# Reading a helical minibinder against an SRPBCC-domain protein, mutant by mutant

The target is an SRPBCC domain-containing protein from the bacterium Evansella; the sequence shown may be one domain of it. Proteins of this superfamily typically fold around a deep pocket that holds greasy ligands.

Target sequence: MSDQPFVYEVYINAAPEELWRAMTDGEYTKKVVGAREYRSEWKTGATIESWMENGNIDGRGKILKIEPPELLVYNWNDIHLGDELEPSVITYKIEKTDSENVVKLTVTHENLLGRNTEFWPIVISDIKSYMETGKSMFGQPGSNFG

The site combines oily patches (V33, L81, F119, I122, F138) with charged and polar residues: R36, D58, E84, N116 and E118. The binder is a 77-residue helical protein that meets it mainly through its third and fourth helices.

Starting binder: SPMTKKEIKETKDFARSVLANPDDPDMKELKKVMYRYVKENMGLTEKQILAMVDFAAGDPESMKVMLLMILVRLNRQ

This is the structural model for those sequences.
């Protein structure tokens, strides 16, 4: 049997399209902890890559399904773990709530094969902080974690 | 093997100091702290552990994420 999936649900004070941009657009993804630019043609079958500030790629995968602003499914490997590991599968699901400016984000990470998921709450919380306050919790002056 | 209270405090203090001043960490101590975390908390081979530690120690954003994961884990103990 496969690993149990990781599932993390959070409510964010944002419109669906705003959160979609915060998870896919480099103007936003570079502003949160772990900062990467995700590059893709953003269609089913396209390659998706995470680009570091130094110009290196540290992760690569393919988009399995995409329905902006509600659903992104992609497979993924970190480059430093080698190409021979079977890719994991990551899902972002963004659902409207009864409140106009609140969405539910569900992140699912499957086929883990020993991959760590403890970074998800940290990164997702920072995305939420950035969307709601304009500030990263962890890497800015005045956002001191220690 | 479980960490002592002293080791937990020292590791937390180190992680906080690097997060506060990330430009020039003590690389030997950083890799030691990261290695212990990855080995104890991820189901990886030794080769994968070393590759991850070397990568995260050399990339400021990955370093910050891993140090935060370490602090979260140690705060639960």
């Amino acid at each position: 049997m496969s690993d149990q999936p990781f599932v993390y649900e959070v409510y964010i004070n944002a419109a669906p399209e705003e959160l979609w941009r915060a998870m896919t657009d480099g103007e936003y993804t570079k502003k949160v902890v772990g900062a990467r630019e995700y590059r893709s043609e953003w269609k089913t079958g396209a390659t998706i890559e995470s680009w570091m500030e130094n110009g290196n790629i540290d992760g690569r995968g393919k988009i399995l399904k995409i329905e902006p602003p509600e659903l992104l499914v992609y497979n993924w490997n970190d480059i430093h773990l080698g190409d021979e590991l079977e890719p994991s599968v990551i899902t972002y699901k963004i659902e409207k709530t009864d409140s106009e400016n609140v969405v539910k984000l569900t992140v699912t990470h499957e086929n883990l094969l020993g991959r760590n998921t403890e970074f998800w709450p940290i990164v997702i919380s920072d995305i939420k902080s950035y969307m709601e306050t304009g500030k990263s919790m962890f890497g800015q002056p005045g956002s001191n974690f220690g | 093997s479980p960490m002592t209270k002293k080791e937990i405090k020292e590791t937390k203090d180190f992680a906080r100091s690097v997060l506060a001043n990330p430009d020039d960490p003590d690389m030997k101590e950083l890799k030691k702290v990261m290695y212990r975390y990855v080995k104890e908390n991820m189901g990886l081979t030794e080769k994968q552990i070393l590759a991850m530690v070397d990568f995260a120690a050399g990339d400021p954003e990955s370093m910050k994420v891993m140090l935060l994961m370490i602090l979260v884990r140690l705060n639960r103990q």

In this first parent, F55 and M52 on helix 3 faced target residues around D58, H80 and L81. Helix 4 ran past G34, I122 and E118, and the loop residue D59 paired with the target's R36.

The structures and the binding outcomes here are all a prediction model's reasonable guesses; nothing was measured. Each mutant is compared with the parent, the best design up to that point.

1. The first mutant carried V65→S and R73→H, both on helix 4. V65 had rested against the target's V33, while R73 formed a salt bridge with E118. The mutant scored far below the parent, which stayed in place. The model gave no dependable placement for either new side chain. One plausible reason is that serine offers V33 much less greasy surface than valine.

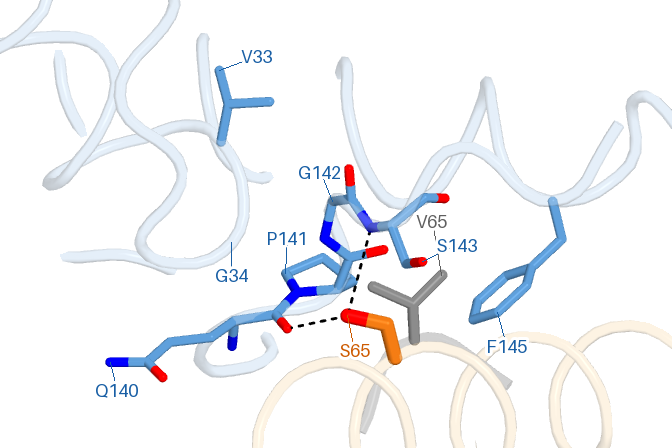
Close-up of V65→S, with the old side chain gray, the new one orange and target residues V33, G34, Q140, P141, G142, S143 and F145 blue. Here and below, any dashes link polar atoms that lie close in one sampled model; the text follows the consensus of the predictions, so the two can differ.

2. Next came Q48→E and F55→M on helix 3. Q48 made only slight contact with the target's L81, but F55 lay against M52, D58 and H80. Predicted affinity was far lower, and the parent was kept. The new contacts could not be read with confidence. Methionine is greasy but lacks an aromatic ring, which may matter at position 55.

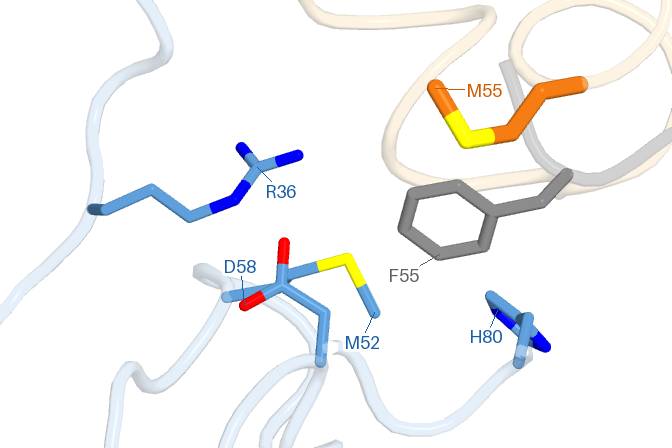
Close-up of F55→M beside target residues R36, M52, D58 and H80.

3. This mutant paired S62→Q with R73→K on helix 4. S62 had hydrogen-bonded to the target's R36, and R73 had bridged to E118. It was a poorer predicted binder, so the parent remained. Q62 only brushed G34 and R36, and K73 made only light contact with E118. Lysine keeps the positive charge, so charge alone probably does not account for what arginine did there.

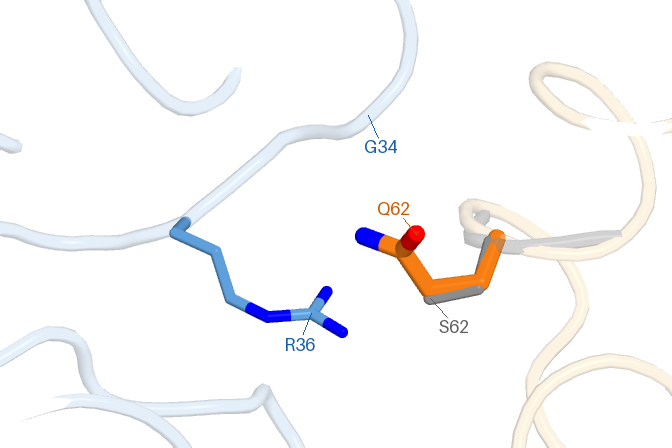
Close-up of S62→Q beside target residues G34 and R36.

4. Here R16→T on helix 1 accompanied M69→Y on helix 4. R16 had no steady contact with the target, whereas M69 sat against E118, F119 and I122. The mutant scored far below the parent and was dropped. Its interface was not resolved reliably. Tyrosine is bulkier than methionine and carries a polar hydroxyl, so it may have fitted this crowded patch poorly.

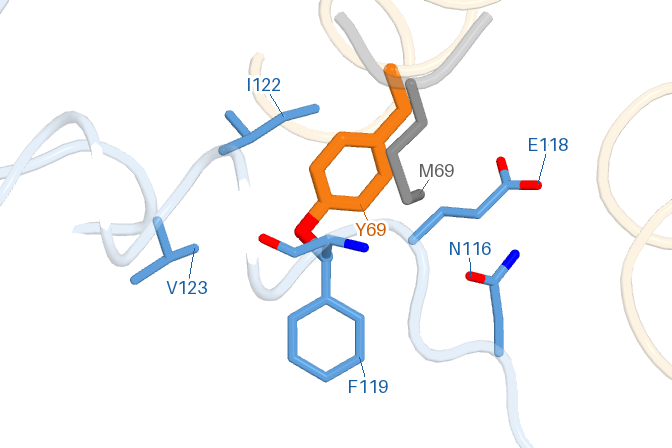
Close-up of M69→Y beside target residues N116, E118, F119, I122 and V123.

5. Two more helix 4 mutations followed: K64→E and L68→F. K64 had lightly touched the target's V33, and L68 had nestled against I122 and F138. Predicted affinity was far lower, leaving the parent unchanged. No trustworthy new contacts emerged. Phenylalanine is also greasy, so extra bulk at position 68 is a possible cause, though the charge reversal at 64 could equally be to blame.

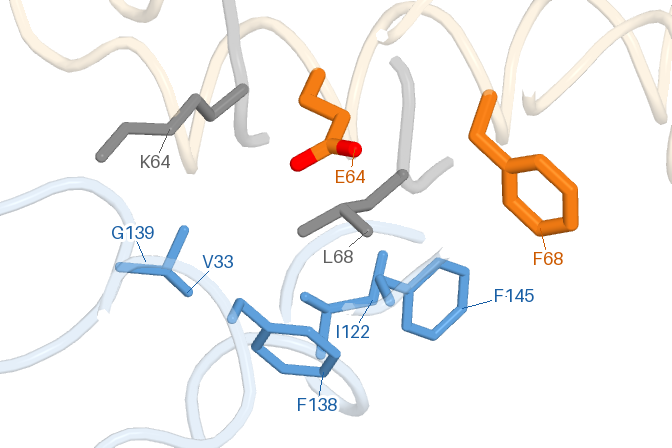
Close-up of K64→E and L68→F, laid onto the parent's pose, with target residues V33, I122, F138, G139 and F145.

6. F55→M returned, this time with L68→E. In the parent, F55 still met M52, D58 and H80, and L68 still met I122 and F138. This was a far poorer predicted binder, and the parent stayed. Again the model settled on no clear placement. A negative charge is an unlikely match for the greasy surfaces of I122 and F138.

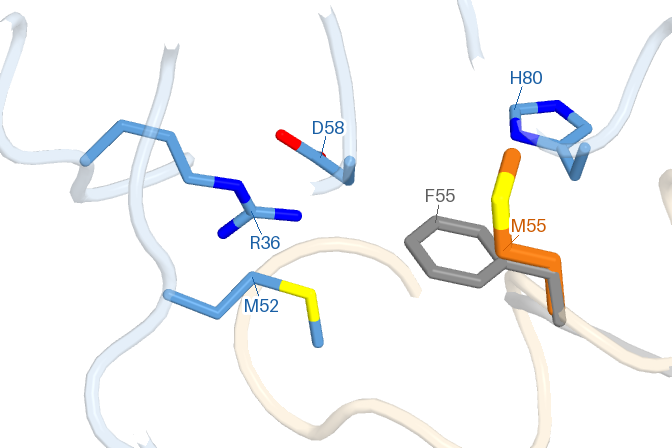
Close-up of F55→M, laid onto the parent's pose, with target residues R36, M52, D58 and H80.

7. The next pair was E61→Q and V72→T, both on helix 4. E61 had hydrogen-bonded to the backbone of the target's G34 and rested on G34 and A35; V72 had grazed I122. The mutant scored above the parent and replaced it. Q61 kept all of E61's contacts, T72 added a slight touch on F145, and the binder's G43 gained a backbone-to-backbone hydrogen bond with G114. These small shifts do not clearly explain the gain.

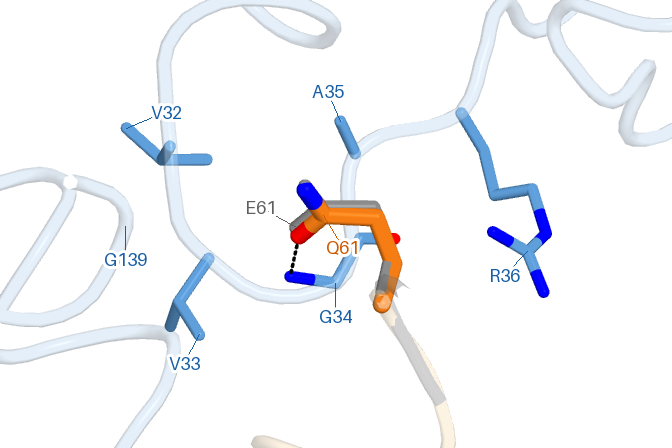
Close-up of E61→Q beside target residues V32, V33, G34, A35, R36 and G139.

8. On the new parent came L71→F and R76→E, near the end of helix 4. L71 had lightly touched the target's F145, and R76 had formed a salt bridge with E118. The score was essentially level, so the parent was retained. F71 now lay against G146, while E76 had no steady contact. R73 also pairs with E118, which may make R76's bridge dispensable.

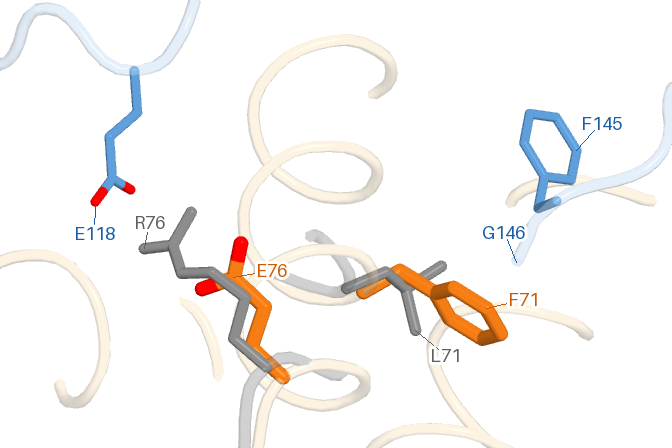
Close-up of L71→F and R76→E beside target residues E118, F145 and G146.

9. Two loop residues changed next: L44→F and D59→L. L44 had made slight contact with the target's G114, and D59 had bridged to R36 while resting on M52. Predicted affinity was far lower, and the parent held. The new interface was not placed with confidence. Leucine has no charge to offer R36, a likely part of the loss.

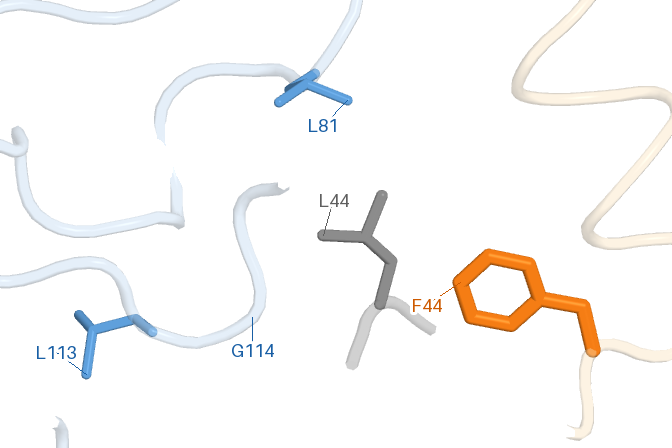
Close-up of L44→F, laid onto the parent's pose, with target residues L81, L113 and G114.

10. This mutant combined I49→T on helix 3 with Q61→E, restoring the original residue at 61. I49 had no steady target contact; Q61 bonded to G34's backbone and sat on G34 and A35. It was a poorer predicted binder, and the parent stayed. E61 made the same contacts as Q61, but Y37 lost its hydrogen bond to N116 and G43 lost its bond to G114. The local contacts do not show why.

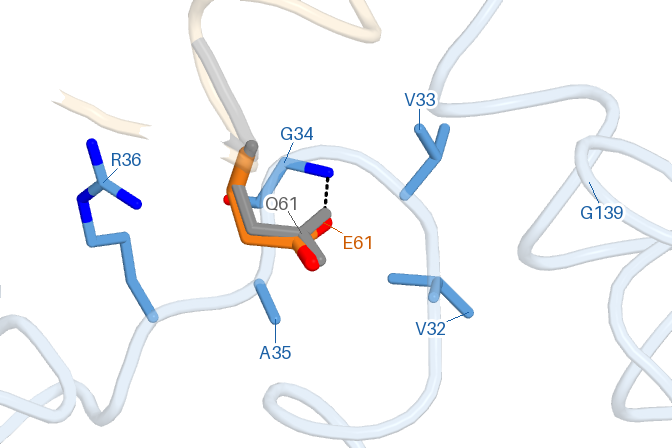
Close-up of Q61→E beside target residues V32, V33, G34, A35, R36 and G139.

11. Two methionines were shortened: M42→V in a loop and M52→A on helix 3. M42 had rested on the target's N116, and M52 on L81. The mutant scored above the parent and took its place. V42 just reached G114, and A52 only skimmed H80 and L81. Elsewhere, N41 gained a hydrogen bond to N116 and Q48 one to the backbone of L81, while G43's bond to G114 disappeared. Smaller side chains may have left room for these polar contacts.

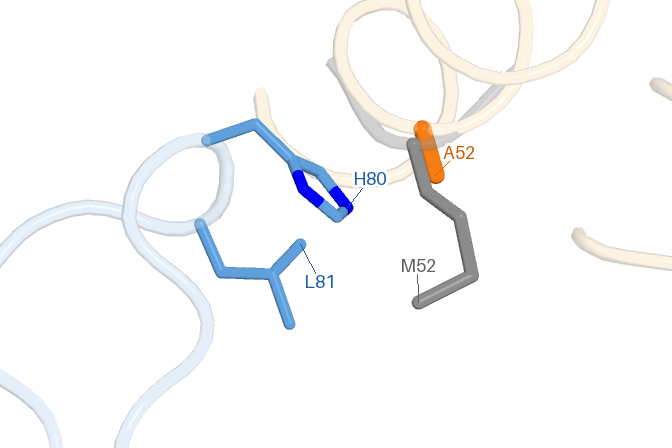
Close-up of M52→A beside target residues H80 and L81.

12. Y37→V on helix 2 was joined by F55→L on helix 3. Y37 had hydrogen-bonded to the target's N116 and E118, and F55 had covered M52, D58 and H80. Predicted affinity was far lower, so the parent remained. V37 had no steady contact. L55 touched M52, N56 and D58 but not H80, and Q48 exchanged its bond to L81's backbone for one to E84. Valine's side chain cannot hydrogen-bond, a likely cost at 37.

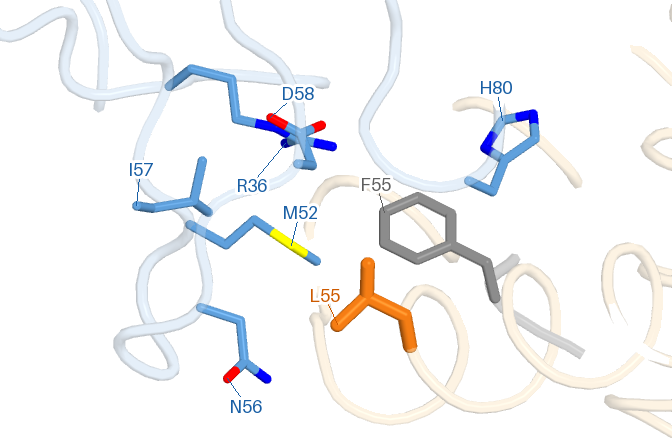
Close-up of F55→L beside target residues R36, M52, N56, I57, D58 and H80.

13. A51→R on helix 3 came with a second appearance of R76→E. A51 had only skimmed the target's H80, and R76 had bridged to E118. The mutant came out about even with the parent, which was kept. R51 covered H80 and L81, bonded to L81's backbone and formed a salt bridge with E84; E76 again had no steady contact. The new bridge may simply have offset the lost one.

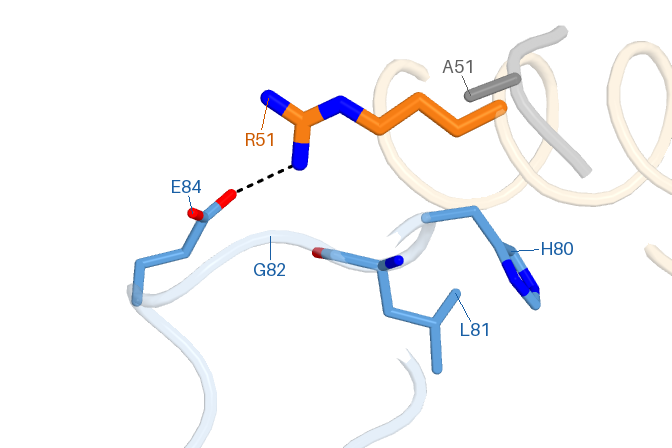
Close-up of A51→R beside target residues H80, L81, G82 and E84.

14. Neighbors on helix 4 changed together: Q61→I and S62→D. Q61 had bonded to G34's backbone and sat on G34 and A35, while S62 had hydrogen-bonded to R36. This was a far poorer predicted binder, and the parent stayed. I61 kept the contact with G34 and A35 but lost the hydrogen bond. D62 did form a salt bridge with R36, yet it also sat near the target's D58, where two negative charges would be expected to repel.

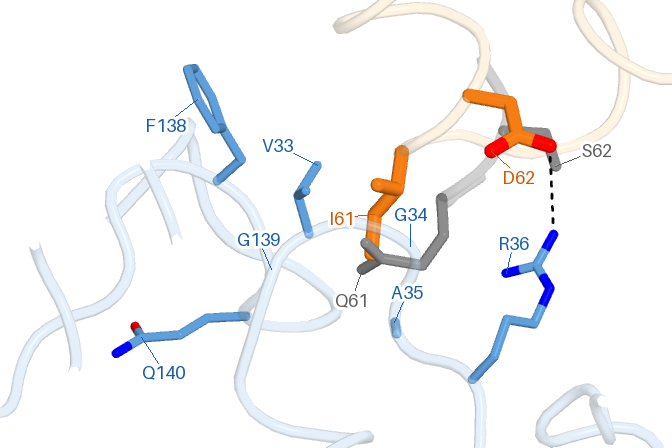
Close-up of Q61→I and S62→D beside target residues V33, G34, A35, R36, F138, G139 and Q140.

15. S62→G and M69→L were the next helix 4 mutations. S62 had held its hydrogen bond to the target's R36, and M69 had covered E118, F119 and I122. The mutant scored far below the parent and was set aside. L69 met the same three residues as before, while G62 only grazed R36. Glycine has no side chain to bond with, which probably contributed.

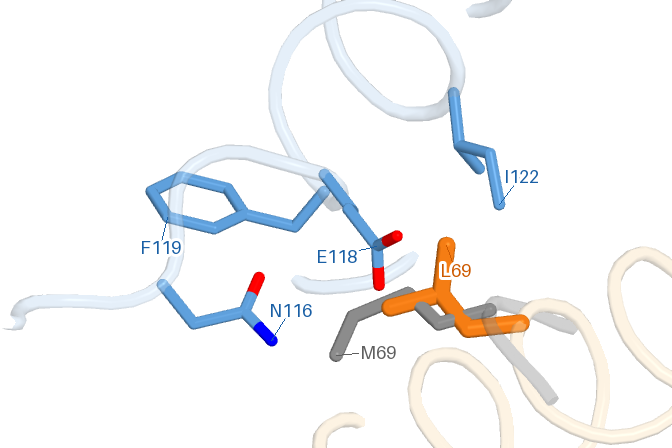
Close-up of M69→L beside target residues N116, E118, F119 and I122.

16. F55→H on helix 3 was paired with V65→L on helix 4. F55 had lain against the target's M52, D58 and H80, and V65 against V33. Predicted affinity was higher, and this mutant became the parent. H55 stayed on M52 and hydrogen-bonded to D58. L65 reached V33, G34, F119, I122 and V123, perhaps because leucine is larger than valine. D59 also gained a bond to E53's backbone, although Q61 lost its bond to G34.

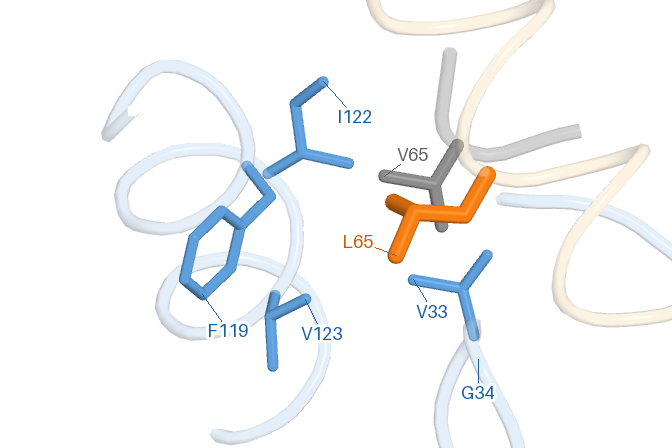
Close-up of V65→L beside target residues V33, G34, F119, I122 and V123.

17. L44→V in the loop accompanied Q48→E on helix 3. L44 had slightly touched the target's L81; Q48 had hydrogen-bonded to L81's backbone and to E84. The mutant scored below the parent, which remained. V44 had no steady contact, and E48 kept only a faint one with L81. Glutamate's negative charge probably sat poorly near E84.

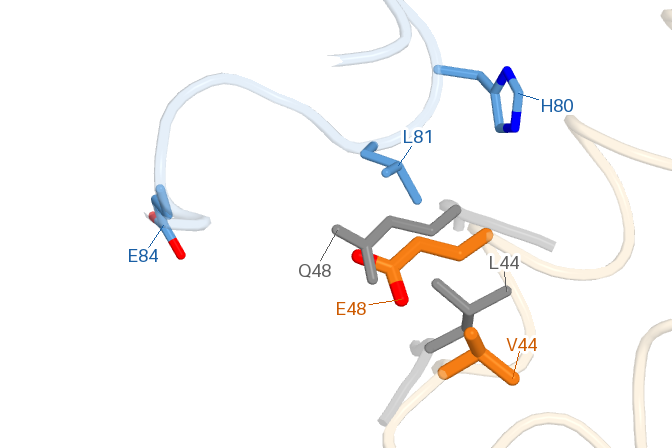
Close-up of L44→V and Q48→E beside target residues H80, L81 and E84.

18. T45→S in the loop was combined with M69→Q on helix 4. T45 had faintly touched the target's E84, and M69 had covered E118, F119 and I122. There was no meaningful difference in score, so the parent was kept. S45 had no steady contact. Q69 held all three of M69's contacts and added a hydrogen bond to N116, which may have compensated for its less greasy side chain.

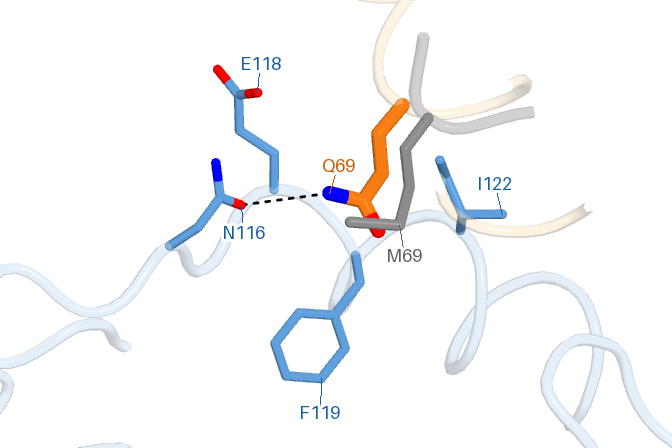
Close-up of M69→Q beside target residues N116, E118, F119 and I122.

19. N41→I in the loop came with L68→A on helix 4. N41 had lightly touched the target's G114 and N116, and L68 had rested on I122 and F138. It was a poorer predicted binder, and the parent stood. I41 lay against N116, and A68 still met I122 and F138, plus F145. However, D59 lost its hydrogen bonds to the backbones of E53 and N54. Alanine's smaller greasy surface may also have cost something.

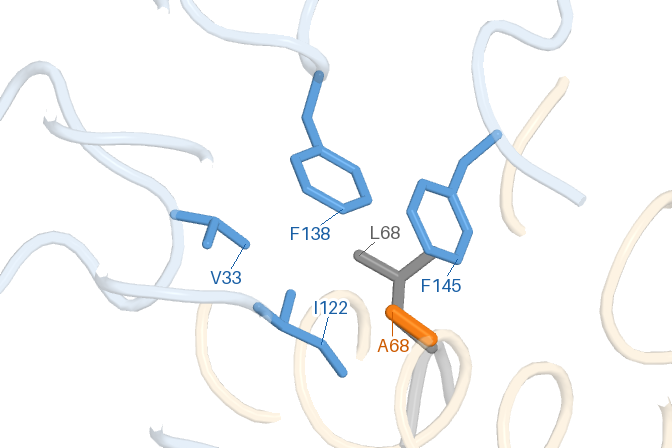
Close-up of L68→A beside target residues V33, I122, F138 and F145.

The best design overall was therefore the mutant from paragraph 16, which carries E61→Q, V72→T, M42→V, M52→A, F55→H and V65→L. It is predicted to bind far better than the starting design.

Final binder: SPMTKKEIKETKDFARSVLANPDDPDMKELKKVMYRYVKENVGLTEKQILAAVDHAAGDPQSMKLMLLMILTRLNRQ

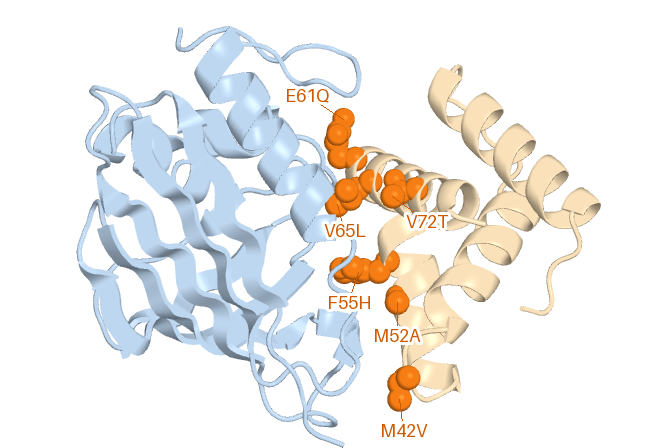
The whole final complex, with the target pale blue, the binder pale orange and the side chains that differ from the start shown as orange spheres.

What does this target seem to want from a binder? Mutations came in pairs, so these lessons are what the predictions favor, not settled rules.

Helix 4 carries much of the interface. Position 65 favors a greasy side chain against V33 and I122: leucine appeared in a gain, serine in a large loss. Position 68 favors leucine, since mutants with phenylalanine, glutamate or alanine all scored lower. Position 69 tolerates methionine or glutamine, but tyrosine and leucine both came with large losses. At 61, neutral, polar glutamine looks better than glutamate or isoleucine. At 62, serine suits R36; glutamine, aspartate and glycine all appeared in poorer mutants. Arginine at 73 is the favored partner for E118, while R76 looks expendable.

On helix 3, position 55 favors an aromatic ring, either phenylalanine or histidine, over methionine or leucine. Glutamine at 48 should stay uncharged near E84. Alanine at 52 appeared in a gain, so filling every space with a larger side chain is not necessarily helpful.

Y37, facing N116 and E118, and D59, facing R36, are also worth keeping, though each was replaced only once and alongside another mutation. Above all, avoid negative charge near D58 and E84, and avoid putting charge against the greasy I122 and F138.